# A nanobody against a Sphingomonas lipoprotein-sorting protein

The target is an outer membrane lipoprotein-sorting protein from Sphingomonas. Its site combines largely hydrophobic strands, a helical stretch and loops bearing charged side chains.

Target sequence: MGGTIAIAALPQAIGAAGRGGDAVARAMIAAGGRDRLARVRVLTWSGMARMMLGKTPVDLHVECRIEPFARSRSDSWLVSETRSAARTVMIERDTAFLVQDGAQTTLAAAQARFERQRLGAFAYLLLAPAFVSTAGYNRLNAARDGYPPIALTLDRDGRIAAADYVLTAPEPGAPAIRQHFSFAGSVNAQGVRFPRVTTMLQDGRPSLRLTITDFSVELSPA

Starting nanobody: EVQLVESGGGVVQPGRSLRLSCAASGFTFSLYDMHWVRQAPGKGLEWIGNIRTSGKTSYNPSLKSLVTISRDDSTNTLYLQMNSLRAEDTAIYYCARDAGPVLWLGDLFLDYWGKGTLVTVSS

Modelled complex:
């Protein structure tokens, strides 16, 4: 009396899985659509990073360019200084360089991997460059070879509202580093939506607030 | 093992000067920017300033006229010179290593800290 009808191959499991659609699909639509997100070649932003030293803020200007899961460059300097004082970190897969005061230093391999993986949290927000799966109605898991997995939480509009990310510390034997991100607002470029404000707790302690003031995206051709 | 050991703290009279030292070991000191931070009783941490591997310094604007940071890479030593000390300069003073290439890790901006040295300014 019932059961799967061969001709339909009905999506009974899919149709019963979620009210209001697949969480992955909702998140892709909210961020700009799967095809557009897959074409993002470069994310570029600038803004202000507030880091917490205990209860004392330290404010930095930041400029960042990310080729998702490939290369990145970040420039940062204290707001009390000029851009000539910028520290530049360039990441090329498993190799990274620090440039400051006209000198270039190659980072040790463990530190380079840590920096690459740390910035991977922002590449994960594009979804499509990673393998993304449903973990619940408003929950996703995302994974990419060479990066820790990330857990994502959606708001009711399908936008990524939070993330949980666990990094291996660069020092051998050191405890894992647990990051909880909260995202608010949006910036938009080329049909790609990205959070305007990112707040991070590290091991439960307030650690970073990033506010993006300028945002751009380069899309590859079809 | 990274170690940072502050010294030179103690009780000093208002108006006097004091020089703190931080002995570094377990890493190549000349390759890291270094920082001074203090914590007054009942207050949060206050960033004092840093010195880069190039010798260039940056200071908390509220403290800039009162402090000078220097380093001696040949002895792996970081210094904090404080002048015209006042009661509000009473604090535990820490040296800390800049995490180097790490841009946005909060506490990991300063990845290793000394145990601190107490400076008490009282008459």
């Amino acid at each position: 009396m019932g059961g799967t009808i061969a001709i339909a191959a009905l999506p009974q499991a899919i149709g019963a899985a979620g009210r209001g659609g697949d969480a992955v699909a909702r998140a892709m639509i909210a961020a700009g659509g799967r095809d557009r997100l897959a074409r993002v070649r470069v994310l570029t932003w600038s803004g202000m990073a507030r880091m917490m030293l205990g209860k004392t803020p330290v404010d930095l200007h930041v400029e960042c360019r990310i080729e998702p899961f490939a290369r990145s460059r970040s420039d940062s300097w204290l707001v009390s200084e000029t851009r000539s004082a910028a520290r530049t970190v360039m990441i090329e897969r498993d190799t990274a360089f620090l440039v400051q005061d006209g000198a270039q230093t190659t980072l040790a391999a463990a530190q380079a991997r840590f920096e690459r993986q740390r910035l991977g949290a922002f590449a994960y927000l594009l979804l499509a460059p990673a393998f993304v799966s449903t973990a619940g109605y408003n929950r996703l898991n995302a994974a990419r070879d060479g990066y820790p997995p990330i857990a994502l939480t959606l708001d009711r509009d399908g936008r990524i509202a939070a993330a949980d990310y666990v990094l291996t510390a660069p020092e051998p034997g050191a405890p894992a580093i647990r990051q909880h991100f909260s995202f608010a607002g949006s910036v938009n470029a080329q049909g790609v939506r990205f959070p305007r404000v990112t707040t991070m707790l590290q091991d439960g302690r307030p650690s970073l607030r990033l506010t993006i003031t300028d945002f751009s995206v380069e899309l590859s051709p079809a | 093992e990274v170690q940072l050991v502050e010294s030179g703290g103690g009780v000093v009279q208002p108006g006097r000067s004091l020089r703190l030292s931080c002995a570094a070991s377990g890493f190549t000191f000349s390759l890291y920017d270094m920082h001074w931070v203090r914590q007054a009783p009942g207050k949060g941490l206050e960033w004092i300033g840093n010195i880069r591997t190039s010798g260039k310094t940056s200071y908390n604007p509220s403290l800039k006229s009162l402090v000078t940071i220097s380093r001696d890479d040949s002895t792996n030593t970081l210094y904090l010179q404080m002048n015209s000390l006042r009661a509000e300069d009473t604090a535990i003073y820490y040296c800390a290593r800049d995490a180097g290439p790490v841009l946005w890790l909060g506490d990991l901006f300063l990845d290793y800290w000394g145990k601190g040295t107490l400076v008490t300014v009282s008459s």

All structures and outcomes here come from comparing computed models, not from measurement. Numbering runs sequentially along each chain rather than following an antibody scheme. Each candidate is built on, and compared with, the best design so far, called the reference.

## CDR3 along the strands and helix

In this model, asparagine in place of Leu108, in the binder's third binding loop (CDR3), appears to improve binding. Leucine grazes the target's Phe114, Ile177 and Gln202, while asparagine grazes only Gln202. A polar group may suit a position so little buried. This candidate becomes the reference.

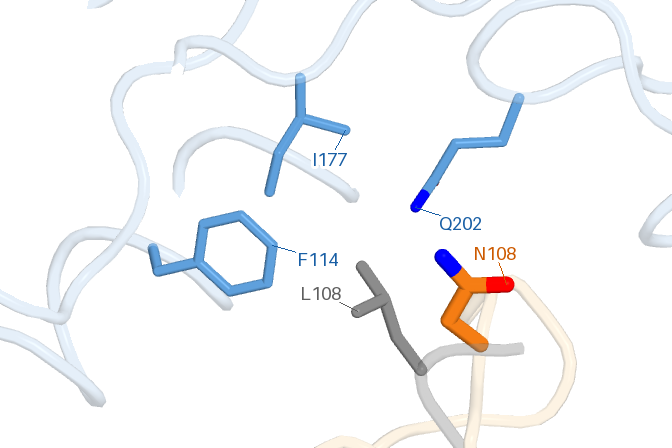
Asparagine (orange) in place of Leu108 (gray), with target Phe114, Ile177 and Gln202 (blue). Dashes in these pictures mark polar contacts in a single prediction; the text goes by what most predictions agree on, which may be fewer bonds.

For lysine in place of Trp104, the prediction is that binding goes down. Tryptophan lightly touches target Ala49, Met51, Leu60, Ser76 and Leu208, whereas lysine brushes only Met51. These mostly nonpolar surroundings probably compensate a charge poorly for leaving water.

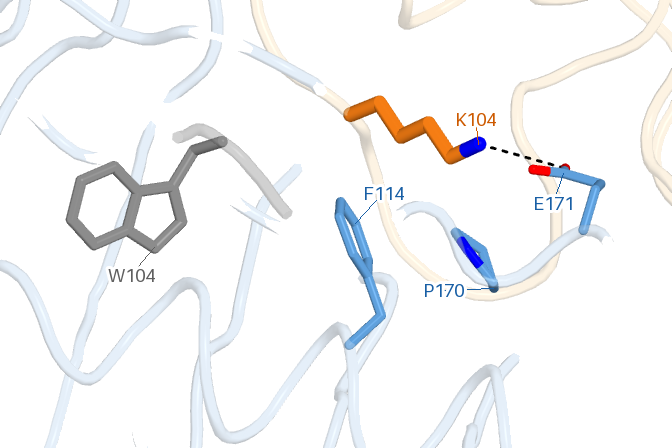
Lysine in place of Trp104, the old binder overlaid on the new pose, with target Phe114, Pro170 and Glu171.

With leucine in place of Asp107, the binder is expected to associate less readily than the reference. Aspartate skims target Gln202 and Ser207. Leucine makes a backbone hydrogen bond to Ser207 and rests against target Leu208, and nearby binder residues gain packing. These added contacts do not explain the decline.

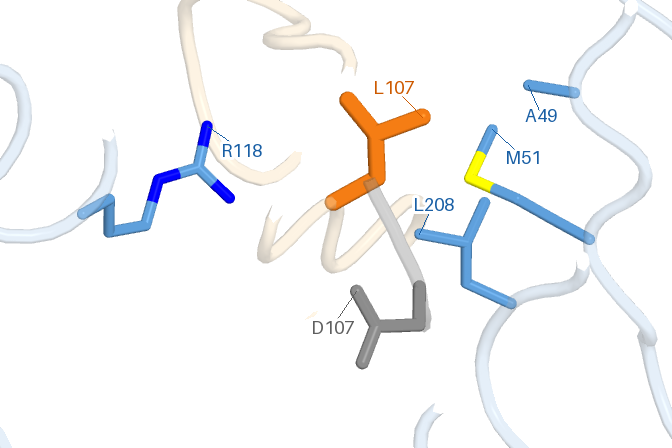
Leucine in place of Asp107, the old binder overlaid on the new pose, with target Met51, Arg118 and Leu208.

Histidine in place of Asp107 gives weaker computed binding. It keeps aspartate's faint contacts and adds others with target Met51, Arg118 and Met200. Both replacements are larger and remove a negative charge, so size or charge may matter. Asp107 stays.

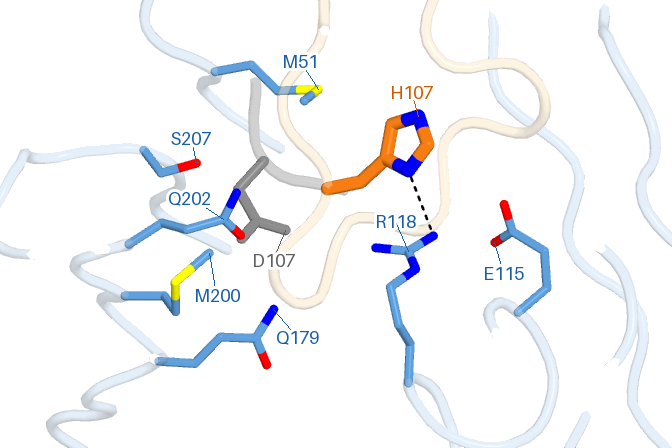
Histidine in place of Asp107, with target Met51, Arg118, Met200, Gln202 and Ser207.

Glycine in place of Trp104 is predicted to underperform the reference. Tryptophan's light contacts with the target's strands have no reliable counterpart, because this candidate cannot be placed with confidence. Losing the ring may leave a gap or loosen the loop.

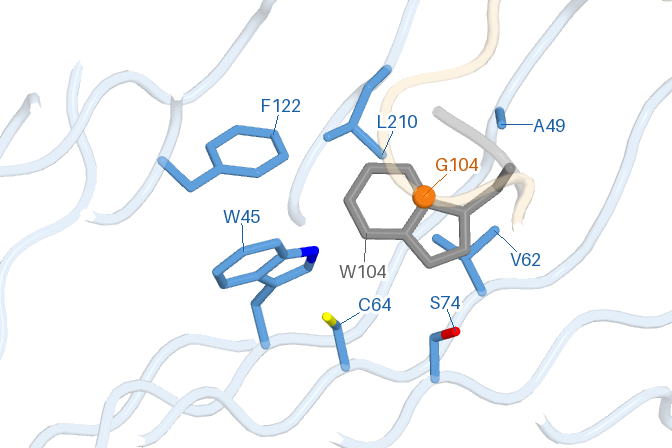
Glycine in place of Trp104, with target Trp45, Val62, Ser74 and Phe122.

## CDR2 and the target's loops

Glutamine in place of Arg52 appears to leave the modelled binder far worse at binding. This arginine, in the second binding loop (CDR2), lies against target Ala85 and Gln100 and forms a salt bridge with Asp101. Shorter, neutral glutamine cannot form that bridge, a plausible cause, although its pose is uncertain.

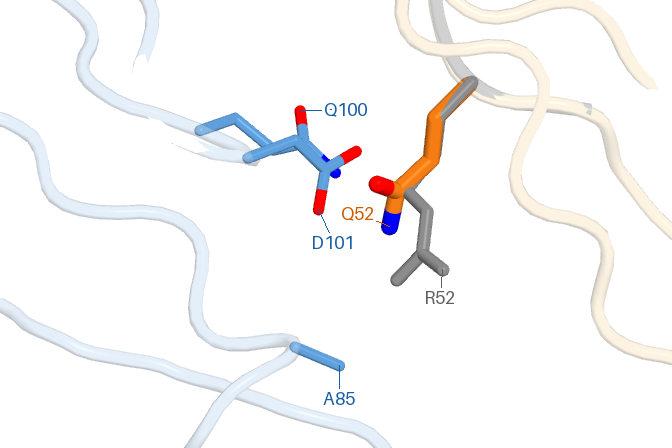
Glutamine in place of Arg52, overlaid on the earlier pose, with target Ala85, Gln100 and Asp101.

## The middle of CDR3

The prediction for leucine in place of Trp104 is a drop in binding. Leucine settles against target Leu208 but gives up tryptophan's wider spread of light contacts. Hydrophobic character alone seems insufficient.

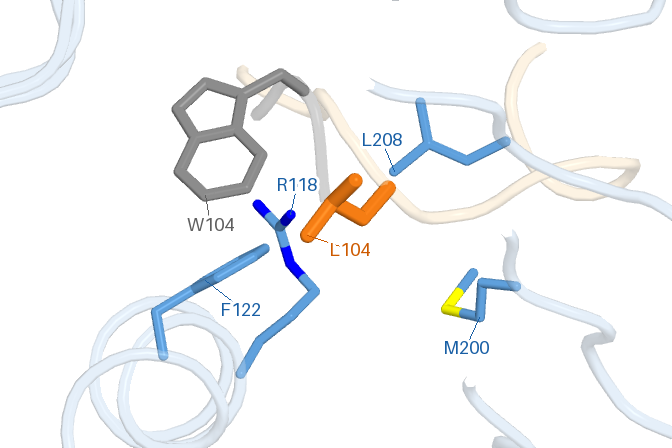
Leucine in place of Trp104, the old binder overlaid on the new pose, with target Phe122, Met200 and Leu208.

With valine in place of Trp104, the binder is expected to associate less readily. Valine trades tryptophan's contacts for packing against target Trp45, Cys64 and Phe122. The different partners suggest that the loop sits differently around this small, branched residue.

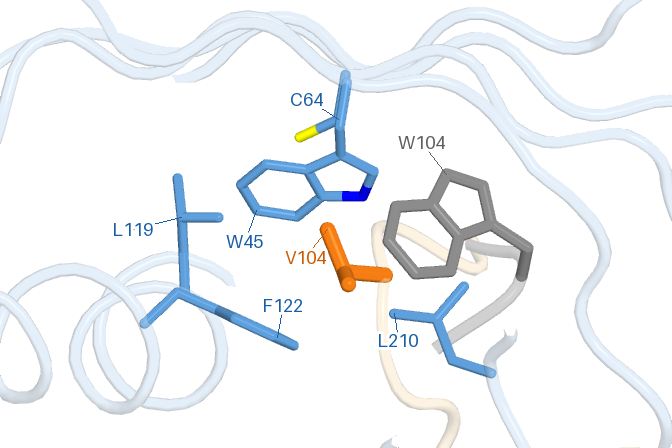
Valine in place of Trp104, the old binder overlaid on the new pose, with target Trp45, Cys64 and Phe122.

Phenylalanine in place of Trp104 yields weaker computed binding. Like leucine, it exchanges several faint contacts for a firmer one with target Leu208. Tryptophan's larger double ring or its hydrogen-bonding NH may be what is missed. The reference keeps Trp104.

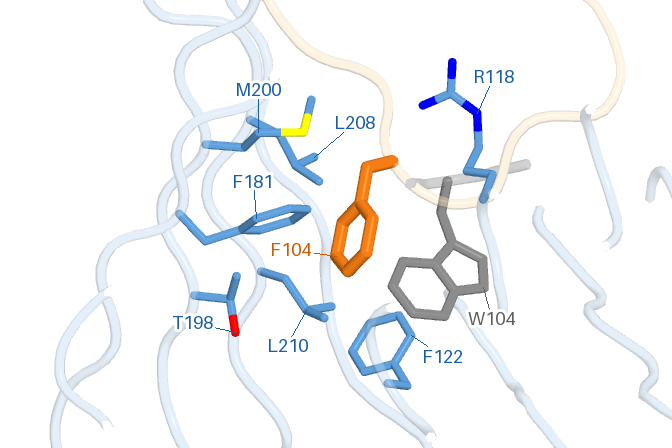
Phenylalanine in place of Trp104, with target Phe122, Met200 and Leu208.

## CDR2 beside target Asp101

Arginine in place of Lys56 is predicted to outperform the reference. Both form a salt bridge with target Asp101, but arginine also leans on target Ala85. Its broad, flat end probably adds packing while preserving the charge pairing. The change is carried forward.

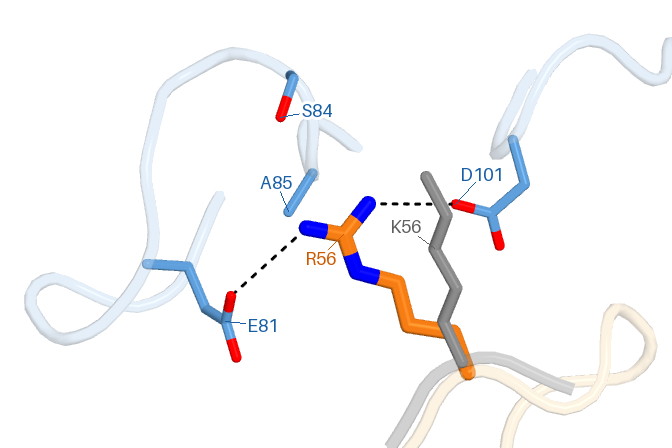
Arginine in place of Lys56, with target Glu81, Ser84, Ala85 and Asp101.

## CDR3 near the helix

In this model, phenylalanine in place of Val102 leaves binding about the same. Valine grazes the target's helix, while phenylalanine presses on helical Glu115 and Arg118 and on strand residues Val89 and Ile91. Binder Pro101 loses its packing with target Gln111, perhaps offsetting the gains. Val102 stays.

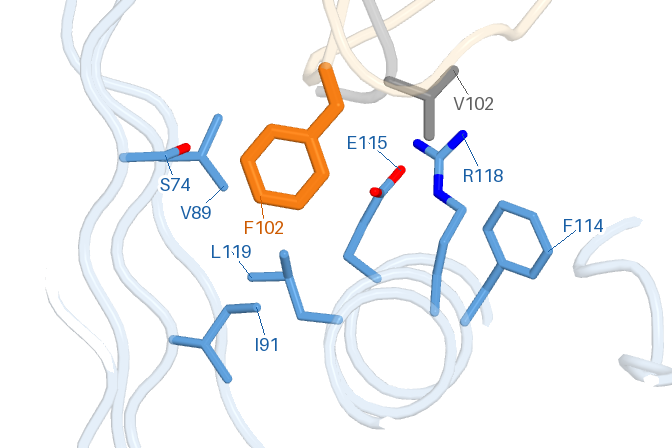
Phenylalanine in place of Val102, with target Val89, Ile91, Glu115 and Arg118.

For aspartate in place of Gly106, predicted binding is essentially flat. Glycine brushes target Met51 and Ser207; aspartate brushes Arg118, Gln202 and Ser207 without forming a salt bridge. Binder Leu105 also stops packing against Arg118. The added charge seems to earn little and is not kept.

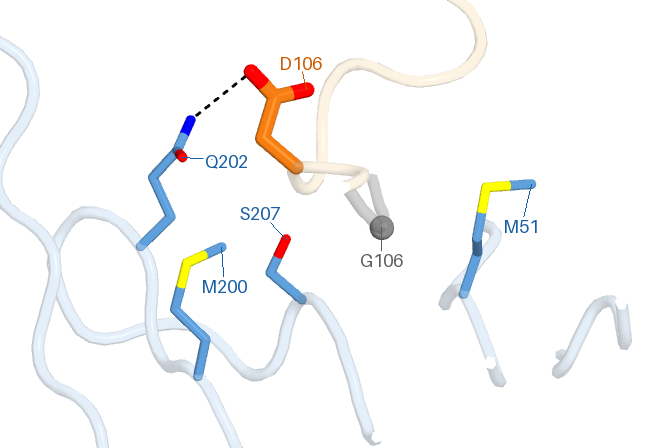
Aspartate in place of Gly106, with target Met51, Met200, Gln202 and Ser207.

## Charged pairs across the interface

With glutamine in place of Arg56, the binder is expected to associate far less readily. Arginine engages target Ala85 and Asp101, while the glutamine candidate has no dependable pose. Since lysine also bridges to Asp101, positive charge looks like the main requirement at this CDR2 position.

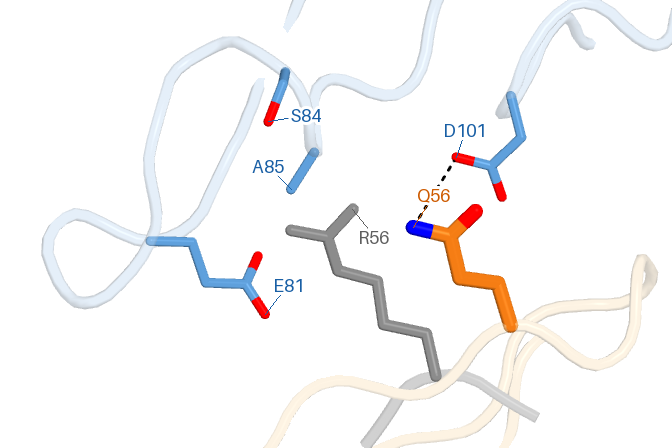
Glutamine in place of Arg56, with target Glu81, Ser84, Ala85 and Asp101.

Tyrosine in place of Asp98, early in CDR3, gives weaker computed binding. Aspartate forms a salt bridge with target Arg87, whereas tyrosine only lies against it. A neutral ring apparently cannot replace the opposite charge, and the reference is unchanged.

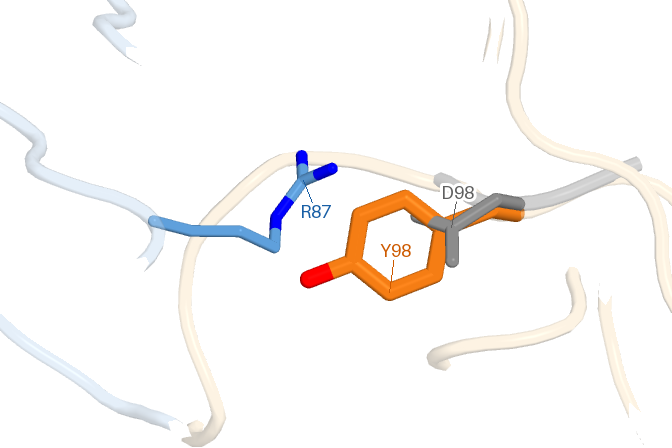
Tyrosine in place of Asp98, with target Arg87.

## CDR3 across the strand surface

Glycine in place of Pro101 is predicted to outperform the reference by a wide margin. Proline sits against target Leu107, Gln111 and Glu115. Glycine instead makes a backbone hydrogen bond to target Arg87, which loses its links to binder Asp33 and Gly100.

Elsewhere, binder Trp47 and Val102 gain backbone hydrogen bonds to target Thr56 and Glu115, respectively. Binder Ala99 now meets target Gln111, while binder Val37 leaves target Leu53. Proline restricts the backbone and glycine frees it, so the loop may be relaxing into a better fit. This candidate becomes the reference.

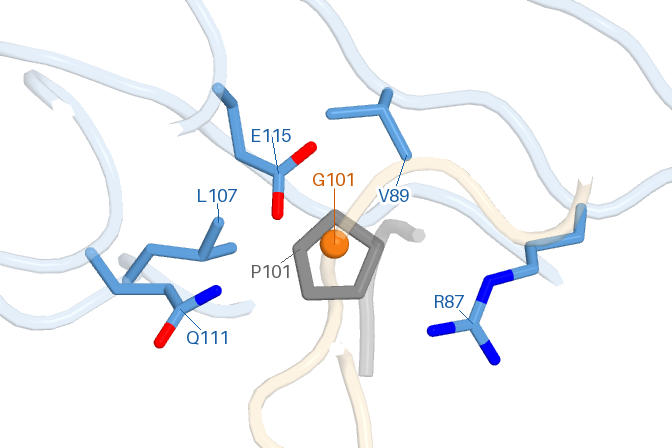
Glycine in place of Pro101, with target Arg87, Leu107, Gln111 and Glu115.

On this reference, valine in place of Trp104 appears to worsen modelled binding. Tryptophan now nestles among target Val62, Leu119, Phe122 and Leu208 and hydrogen-bonds to Ser74. Valine retains only Val62, probably because it is too short to span the pocket.

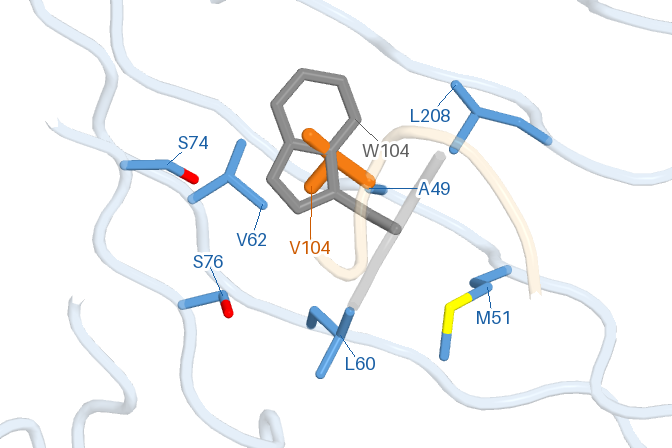
Valine in place of Trp104, with target Val62, Ser74 and Leu208.

## The whole interface

The best design carries Arg56, Gly101 and Asn108. Its predicted binding is far better than that of the starting nanobody, and its interface is modelled with confidence.

Final sequence: EVQLVESGGGVVQPGRSLRLSCAASGFTFSLYDMHWVRQAPGKGLEWIGNIRTSGRTSYNPSLKSLVTISRDDSTNTLYLQMNSLRAEDTAIYYCARDAGGVLWLGDNFLDYWGKGTLVTVSS

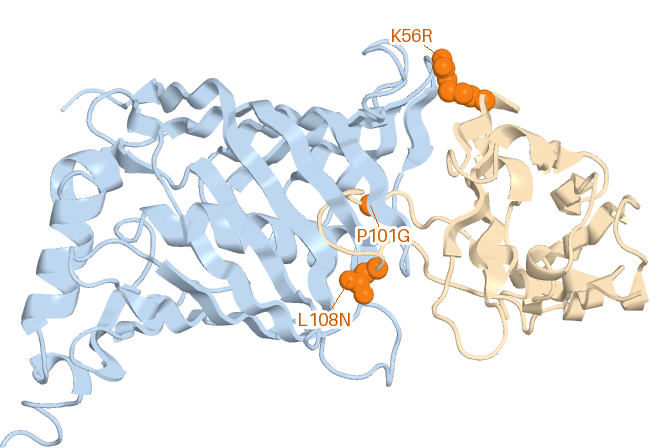
The final complex, with the target pale blue, the binder pale orange and side chains that differ from the start as orange spheres.

The predictions favor a binder that joins charge pairing to a hydrophobic fit. Binder Arg52 and Arg56 supply positive charge to target Asp101, and binder Asp98 supplies negative charge to target Arg87. In CDR3, Trp104 occupies the nonpolar pocket and ranks above every replacement tried. Binder Trp47, Leu103, Leu105 and Phe109 add packing, though no candidate tests them.

Around these anchors, the predictions prefer flexible glycine at binder position 101, aspartate at 107 and polar asparagine at 108, which ends up hydrogen-bonded to target Gln202. Phenylalanine at 102 and aspartate at 106 bring no clear benefit. The models argue against neutralizing binder positions 52, 56 or 98, shrinking Trp104, or replacing Asp107 with something bulkier, even when that adds contacts.